Interviewer: The target is the bacterial co-chaperonin GroES: MNLTPLRDRVILEPKVDEAKSKGGVILPETASKERPHEGTVLAIGTGRRNAKGDVIPMQVRKGDSVIFSEYAGTEIEIEGKKHIIVKEDDILAVL

The starting antibody Fv, numbered sequentially along its heavy (HC) and light (LC) chains, is: VH: QVQLVESGGGVVQPGRSLRLSCAASGFTFSKSEMHWVRQTTGKGLEWVAIIAYGNGRKYYADSVKGRLTISRDNSKNTLYLQMNSLRVEDTALYYCARQVVDGGYNTDAMDIWGQGTMVTVSS VL: DIQMTQSPSTLSASVGDRVTITCRASQSVYDDLAWYQQKPGKAPNLLIYKASSLQSGVPSRFSGSGSGTEFTLTISSLQPDDFATYYCQQYLIRFTFGQGTRVEIK

Designer: All structures and binding changes here are computed predictions, not measurements.

Interviewer: The first design is HC Ile50→Asp/HC Asn106→Leu/LC Leu92→Tyr. On GroES, the isoleucine grazes Arg61, the asparagine hydrogen-bonds to Ile44 and Lys62, and the leucine rests against Leu42. Is binding poorer, as my colleague thinks?

Designer: Yes, it is predicted to be far poorer. HC Asp50 pairs with target Arg61, but the pose shifts and HC Leu106 finds no steady partner. Losing asparagine's hydrogen bonds may contribute.

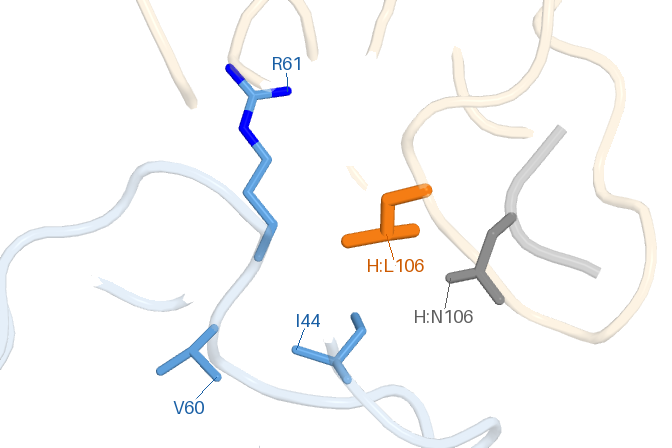
HC Asn106→Leu near target Ile44, Val60 and Arg61, with the old side chain gray, the new orange and target residues blue. In every panel, a dashed line is a polar contact in that particular model; a bond that most other predictions lack is treated as absent in the text.

Interviewer: Next is LC Tyr30→Asn/LC Tyr91→Trp/LC Ile93→His. LC Tyr30 nestles among target Met1, Leu42, Ile78, Glu79 and His83, the LC Tyr91 backbone bonds to target Lys62, and the isoleucine meets target Thr40 and Gly63. Does stronger binding result?

Designer: No, predicted binding weakens. The pose moves and all three replacements make little contact. Asparagine is probably too small to cover the ring's patch.

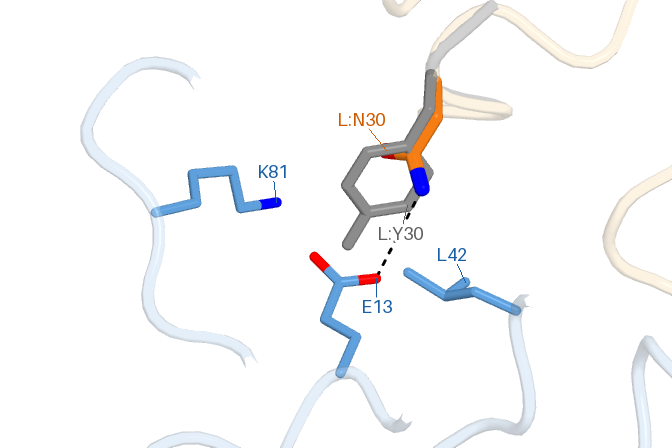
LC Tyr30→Asn near target Glu13, Leu42 and Lys81.

Interviewer: Take HC Arg57→Asn/LC Tyr91→Ile/LC Leu92→Met. The arginine salt-bridges target Asp64, bonds to the Gln59 backbone and touches Val94. Is binding tightened or loosened?

Designer: Greatly loosened, by the look of the prediction. No reliable pose emerges, so contacts cannot show which swap is responsible.

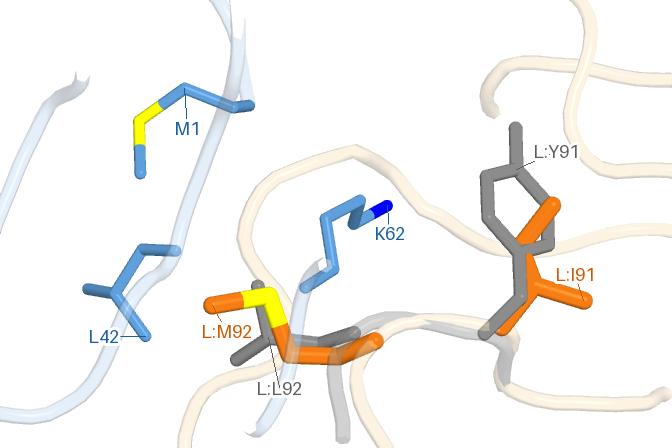
LC Leu92→Met/LC Tyr91→Ile overlaid on the earlier pose, with target Met1, Leu42 and Lys62.

Interviewer: HC Tyr105→Trp/HC Asp108→Arg/LC Tyr30→Phe follows. HC Tyr105 lies against target Thr4 and Thr46, and the aspartate pairs with target Arg61 and Lys62. What is the expected outcome?

Designer: Likely much impaired, with no dependable pose. I suspect repulsion between the new arginine and those two positive residues.

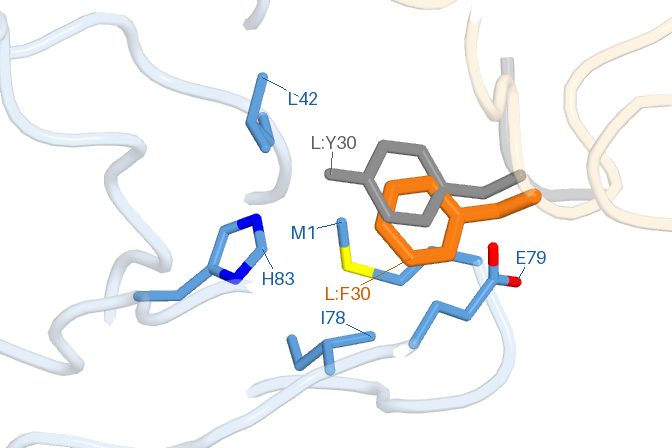
LC Tyr30→Phe with target Met1, Leu42, Ile78, Glu79 and His83.

Interviewer: Consider HC Tyr59→Lys/LC Tyr30→Asp/LC Tyr91→Phe. HC Tyr59 leans on target Arg61 and hydrogen-bonds to Asp64. Is binding impaired?

Designer: Yes, severely in the model, which cannot place the antibody confidently. Removing two contacting rings and putting an acid near target Glu79 could both hurt.

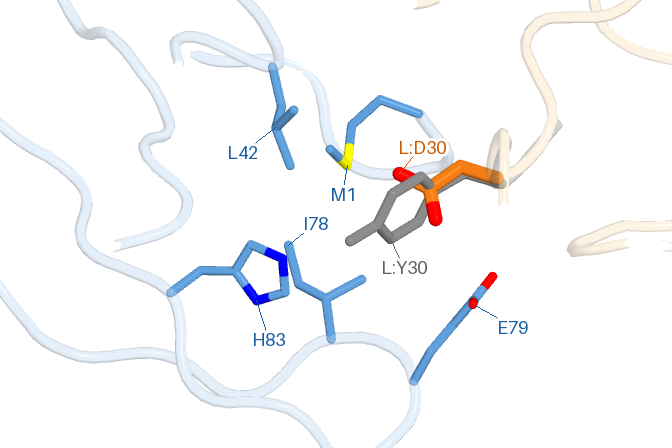
LC Tyr30→Asp overlaid on the earlier pose, with target Met1, Leu42, Ile78, Glu79 and His83.

Interviewer: HC Arg57→Lys/LC Tyr30→Ile/LC Ile93→Thr changes partners of target Asp64, His83 and Thr40, respectively. Which way does binding move?

Designer: Sharply downward in the prediction, and the pose is uncertain. Keeping a charge or a hydrophobic side chain may not suffice when its shape changes.

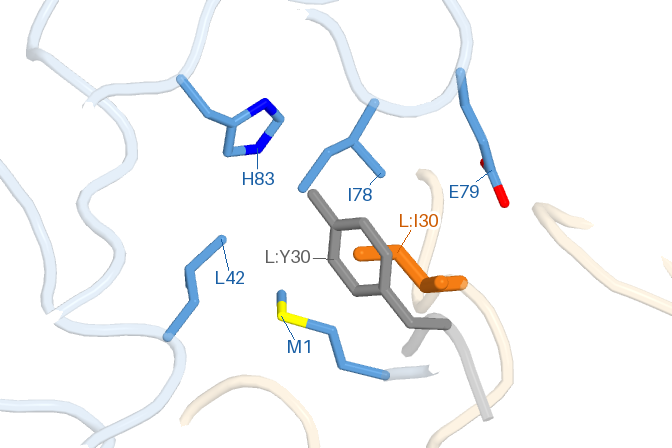
LC Tyr30→Ile with target Met1, Leu42, Ile78, Glu79 and His83.

Interviewer: In HC Gly54→Val/HC Asp108→Lys, the glycine skims target Pro57 and the aspartate holds target Arg61 and Lys62. My colleague expects stronger binding. Do you agree?

Designer: No, computed binding is far weaker, without a trustworthy pose. Both designs with a positive HC residue 108 fare badly, which fits charge repulsion.

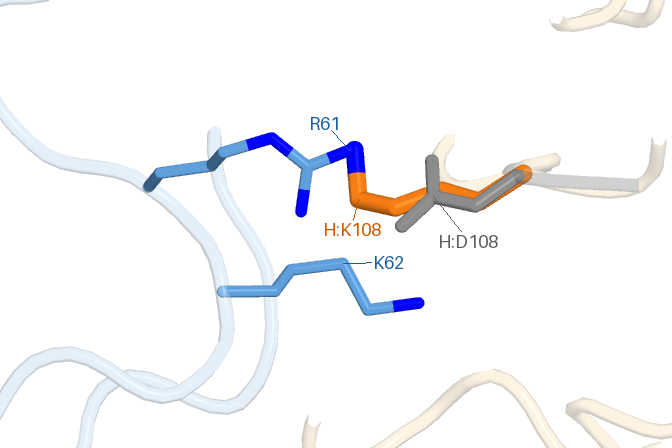
HC Asp108→Lys overlaid on the earlier pose, with target Arg61 and Lys62.

Interviewer: Now HC Gly54→Val/LC Asp31→Ser. This aspartate touches target Met1 and bonds to its backbone. Does the pair strengthen binding?

Designer: Yes, stronger binding is predicted, making this the best design so far. The valine settles against target Pro57, while the serine keeps the Met1 bond and adds one to target Asn2. Either could help, and the previous loss now points toward HC Lys108. Both swaps carry forward.

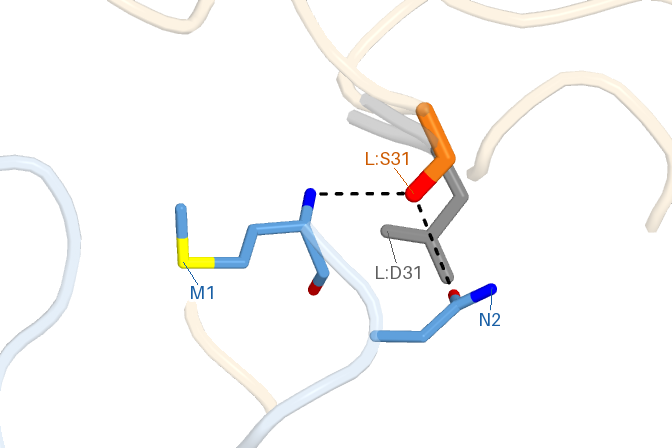
LC Asp31→Ser with target Met1 and Asn2.

Interviewer: Then comes HC Glu33→Asp/HC Tyr105→Pro/LC Leu92→Met. The glutamate pairs with target Arg61, the tyrosine now touches target Thr4, and the leucine meets target Leu42. Tighter or looser?

Designer: Tighter, according to the model, and all three stay. Aspartate preserves the salt bridge, proline sits against target Ile44 and Thr46, and methionine spans target Leu42 and Lys62. A closer surface fit is a plausible reason.

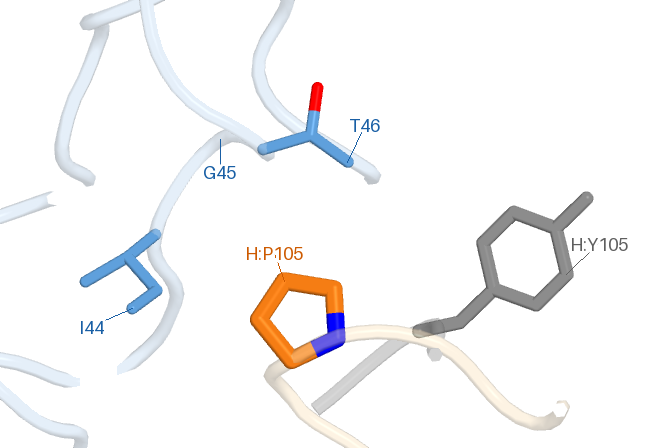
HC Tyr105→Pro with target Ile44, Gly45 and Thr46.

Interviewer: What do you expect from HC Asn55→Tyr/LC Met92→Trp/LC Arg94→Tyr? The asparagine brushes target Met58. The arginine salt-bridges target Asp64 and bonds to the Lys62 and Gly63 backbones.

Designer: Predicted binding falls far below the best design so far. The tryptophan retains target Leu42, but neither tyrosine engages much, and LC Tyr30 loses target Leu42 and His83. Lost arginine bonds and added bulk may both matter.

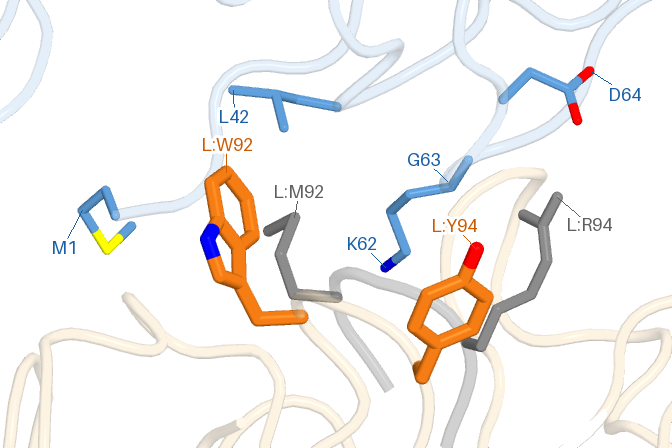
LC Met92→Trp/LC Arg94→Tyr with target Met1, Leu42, Lys62, Gly63 and Asp64.

Interviewer: LC Ser31→Asn/LC Arg94→Thr replaces that same arginine and the serine bonded to target Met1 and Asn2. Does binding suffer?

Designer: Yes, it is predicted to. Asparagine keeps both bonds, whereas threonine has no stable contact, so the missing arginine is the likelier cause.

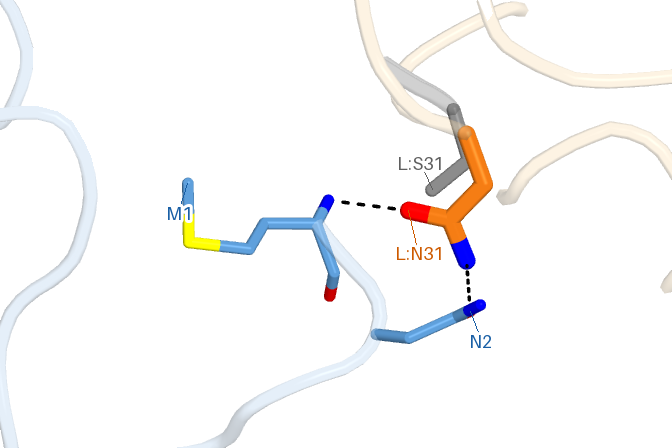
LC Ser31→Asn with target Met1 and Asn2.

Interviewer: Next, HC Tyr59→Lys/LC Lys50→Tyr/LC Met92→Ser. On the target, the old tyrosine contacts Arg61 and Asp64, the lysine grazes Met1 and Asn2, and the methionine covers Leu42 and Lys62. Where does binding go?

Designer: Downward, as modelled. HC Lys59 salt-bridges target Asp64 and LC Tyr50 bonds to the target's Met1 and Asn2 backbones, but the serine hardly reaches anything and LC Arg94 loses some contacts. New polar bonds apparently do not repay the lost packing.

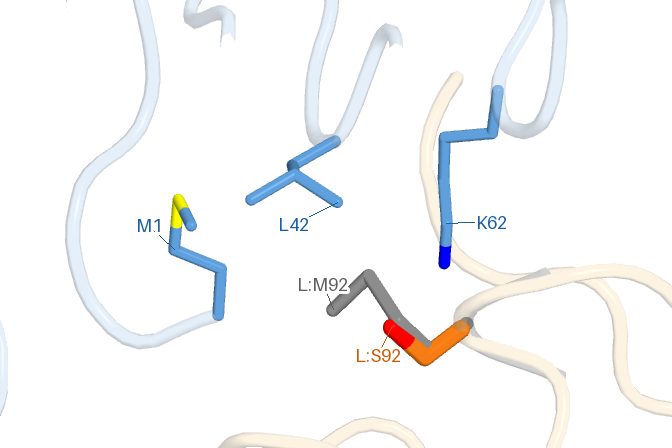
LC Met92→Ser with target Met1, Leu42 and Lys62.

Interviewer: With HC Asn55→Thr/HC Pro105→Gln/LC Ser31→Val, the target contacts at stake are a faint one to Met58, packing at Ile44 and Thr46, and bonds to Met1 and Asn2. Is my colleague correct to expect weaker binding?

Designer: Yes, far weaker in the prediction. Threonine touches target Gln59, but glutamine has no steady partner, valine meets target Met1 without hydrogen bonds, and LC Arg94 loses its salt bridge. These losses probably add up.

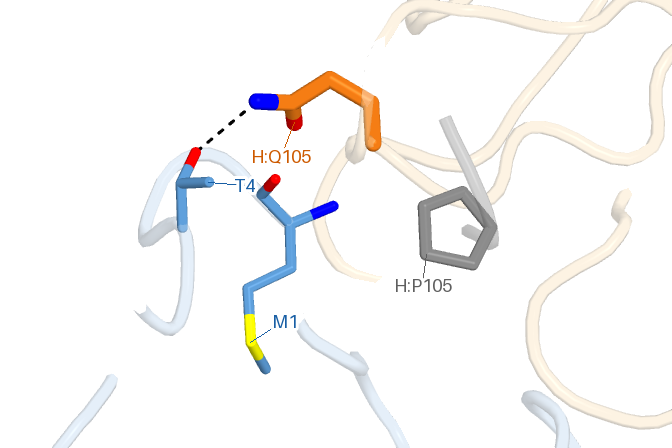
HC Pro105→Gln with target Met1 and Thr4.

Interviewer: Take HC Gly103→Ile/LC Tyr91→Asp/LC Ile93→Tyr. The glycine has no stable contact, the tyrosine's backbone bonds to target Lys62, and the isoleucine now only skims target Thr40 and Gly63. Is binding stronger?

Designer: Yes, computed binding improves, and all three join the best design so far. LC Asp91 keeps the backbone bond and adds a salt bridge to target Lys62, although LC Lys50 now sits near that like charge. LC Tyr93 covers target Thr40 and Leu42, and both it and LC Tyr30 hydrogen-bond to target Glu13. HC Ile103 makes no steady contact, so the LC swaps seem the likelier contributors.

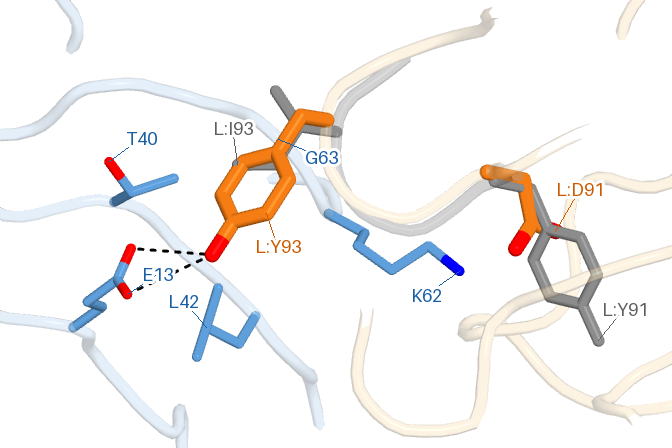
LC Ile93→Tyr/LC Tyr91→Asp with target Glu13, Thr40, Leu42, Lys62 and Gly63.

Interviewer: In HC Pro105→Gly/LC Ser28→Gly/LC Asp32→Pro, the old proline meets target Ile44 and Thr46, the serine bonds to target Glu79, and the aspartate holds target Met1 and Lys62. Tightened or loosened?

Designer: Much loosened, the model suggests. Neither glycine keeps contact, and LC Pro32 touches target Lys62 without pairing with its charge. HC Asp108 picks up that salt bridge, apparently without making up for the losses.

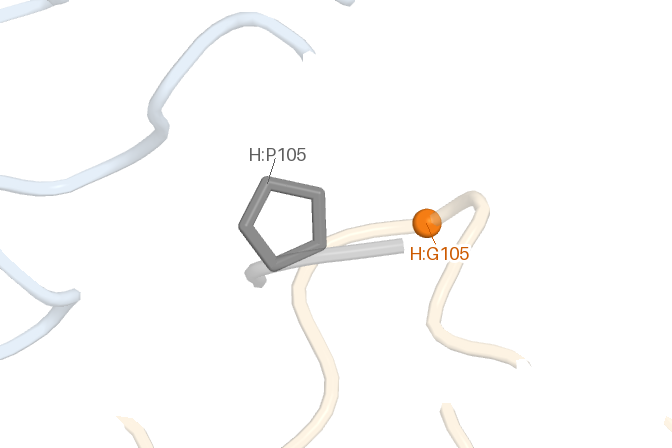
HC Pro105→Gly, with no target residue near enough to draw.

Interviewer: HC Val54→Ala/HC Asn106→Pro/LC Tyr30→Gly alters partners of target Pro57, Ile44 and the patch around His83, respectively. What is the forecast?

Designer: Binding is expected to be greatly impaired. Alanine still reaches target Pro57, but proline trades asparagine's hydrogen bonds for a contact with target Thr4, and glycine leaves the ring's patch nearly bare. Those two swaps probably dominate.

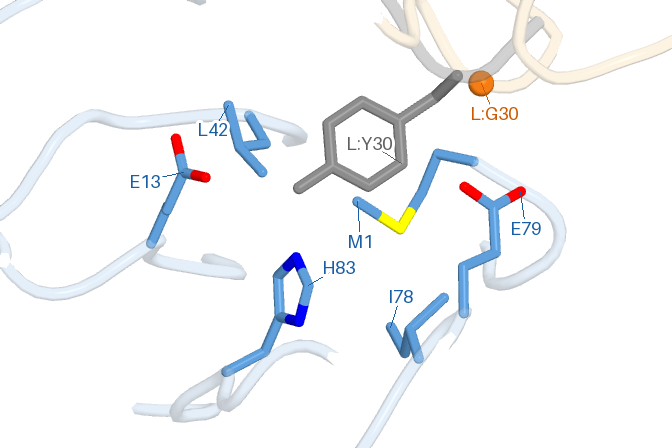
LC Tyr30→Gly with target Met1, Glu13, Leu42, Ile78, Glu79 and His83.

Interviewer: Consider HC Pro105→Ser/LC Asp91→Glu/LC Arg94→Gly. The proline rests on target Ile44 and Thr46, while the others salt-bridge target Lys62 and Asp64. Is binding impaired?

Designer: Yes, in the prediction. Glutamate keeps its salt bridge but loses the backbone bond, and serine and glycine disengage, which likely explains the decline.

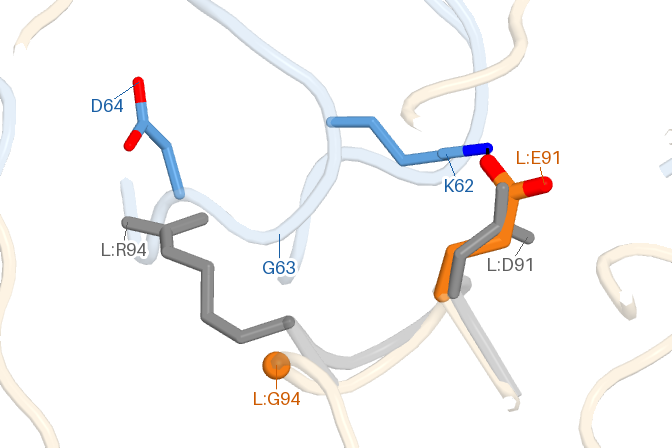
LC Arg94→Gly/LC Asp91→Glu with target Lys62, Gly63 and Asp64.

Interviewer: Which design is best overall?

Designer: The one combining HC Glu33→Asp/Gly54→Val/Gly103→Ile/Tyr105→Pro with LC Asp31→Ser/Tyr91→Asp/Leu92→Met/Ile93→Tyr. It has a confidently modelled interface and is predicted to bind far better than the start.

Its sequence is: VH: QVQLVESGGGVVQPGRSLRLSCAASGFTFSKSDMHWVRQTTGKGLEWVAIIAYVNGRKYYADSVKGRLTISRDNSKNTLYLQMNSLRVEDTALYYCARQVVDIGPNTDAMDIWGQGTMVTVSS VL: DIQMTQSPSTLSASVGDRVTITCRASQSVYSDLAWYQQKPGKAPNLLIYKASSLQSGVPSRFSGSGSGTEFTLTISSLQPDDFATYYCQQDMYRFTFGQGTRVEIK

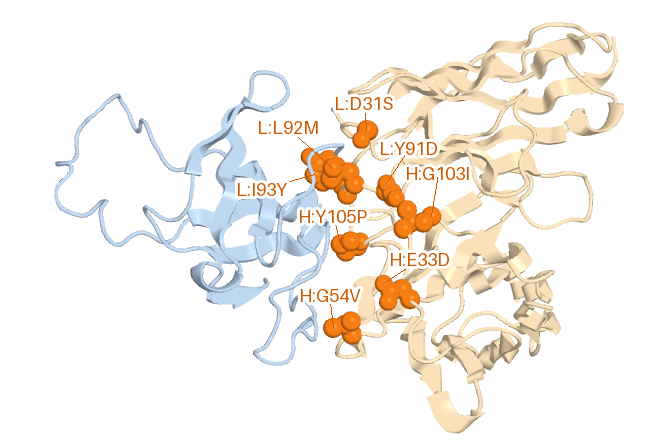
The final complex, with GroES pale blue, the antibody pale orange and side chains that differ from the start as orange spheres.

Interviewer: What does GroES want from a binder?

Designer: The swaps come in groups, so individual preferences are inferences. The predictions favor matching the target's charges: aspartates at HC 33 and 108 for Arg61, aspartates at LC 32 and 91 for Lys62, and arginines at HC 57 and LC 94 for Asp64, supported by HC Tyr59.

Around target Leu42 and Glu13, they favor tyrosines at LC 30 and 93, which both pack and hydrogen-bond, beside a flexible LC Met92. Compact nonpolar residues suit HC 54 against target Pro57 and HC 105 against target Ile44 and Thr46. Small polar HC Asn106 and LC Ser31 bond to the target's backbone.

They disfavor designs that put a positive charge at HC 108, replace LC Tyr30, LC Arg94, HC Pro105 or HC Asn106, or make LC 92 aromatic or very small.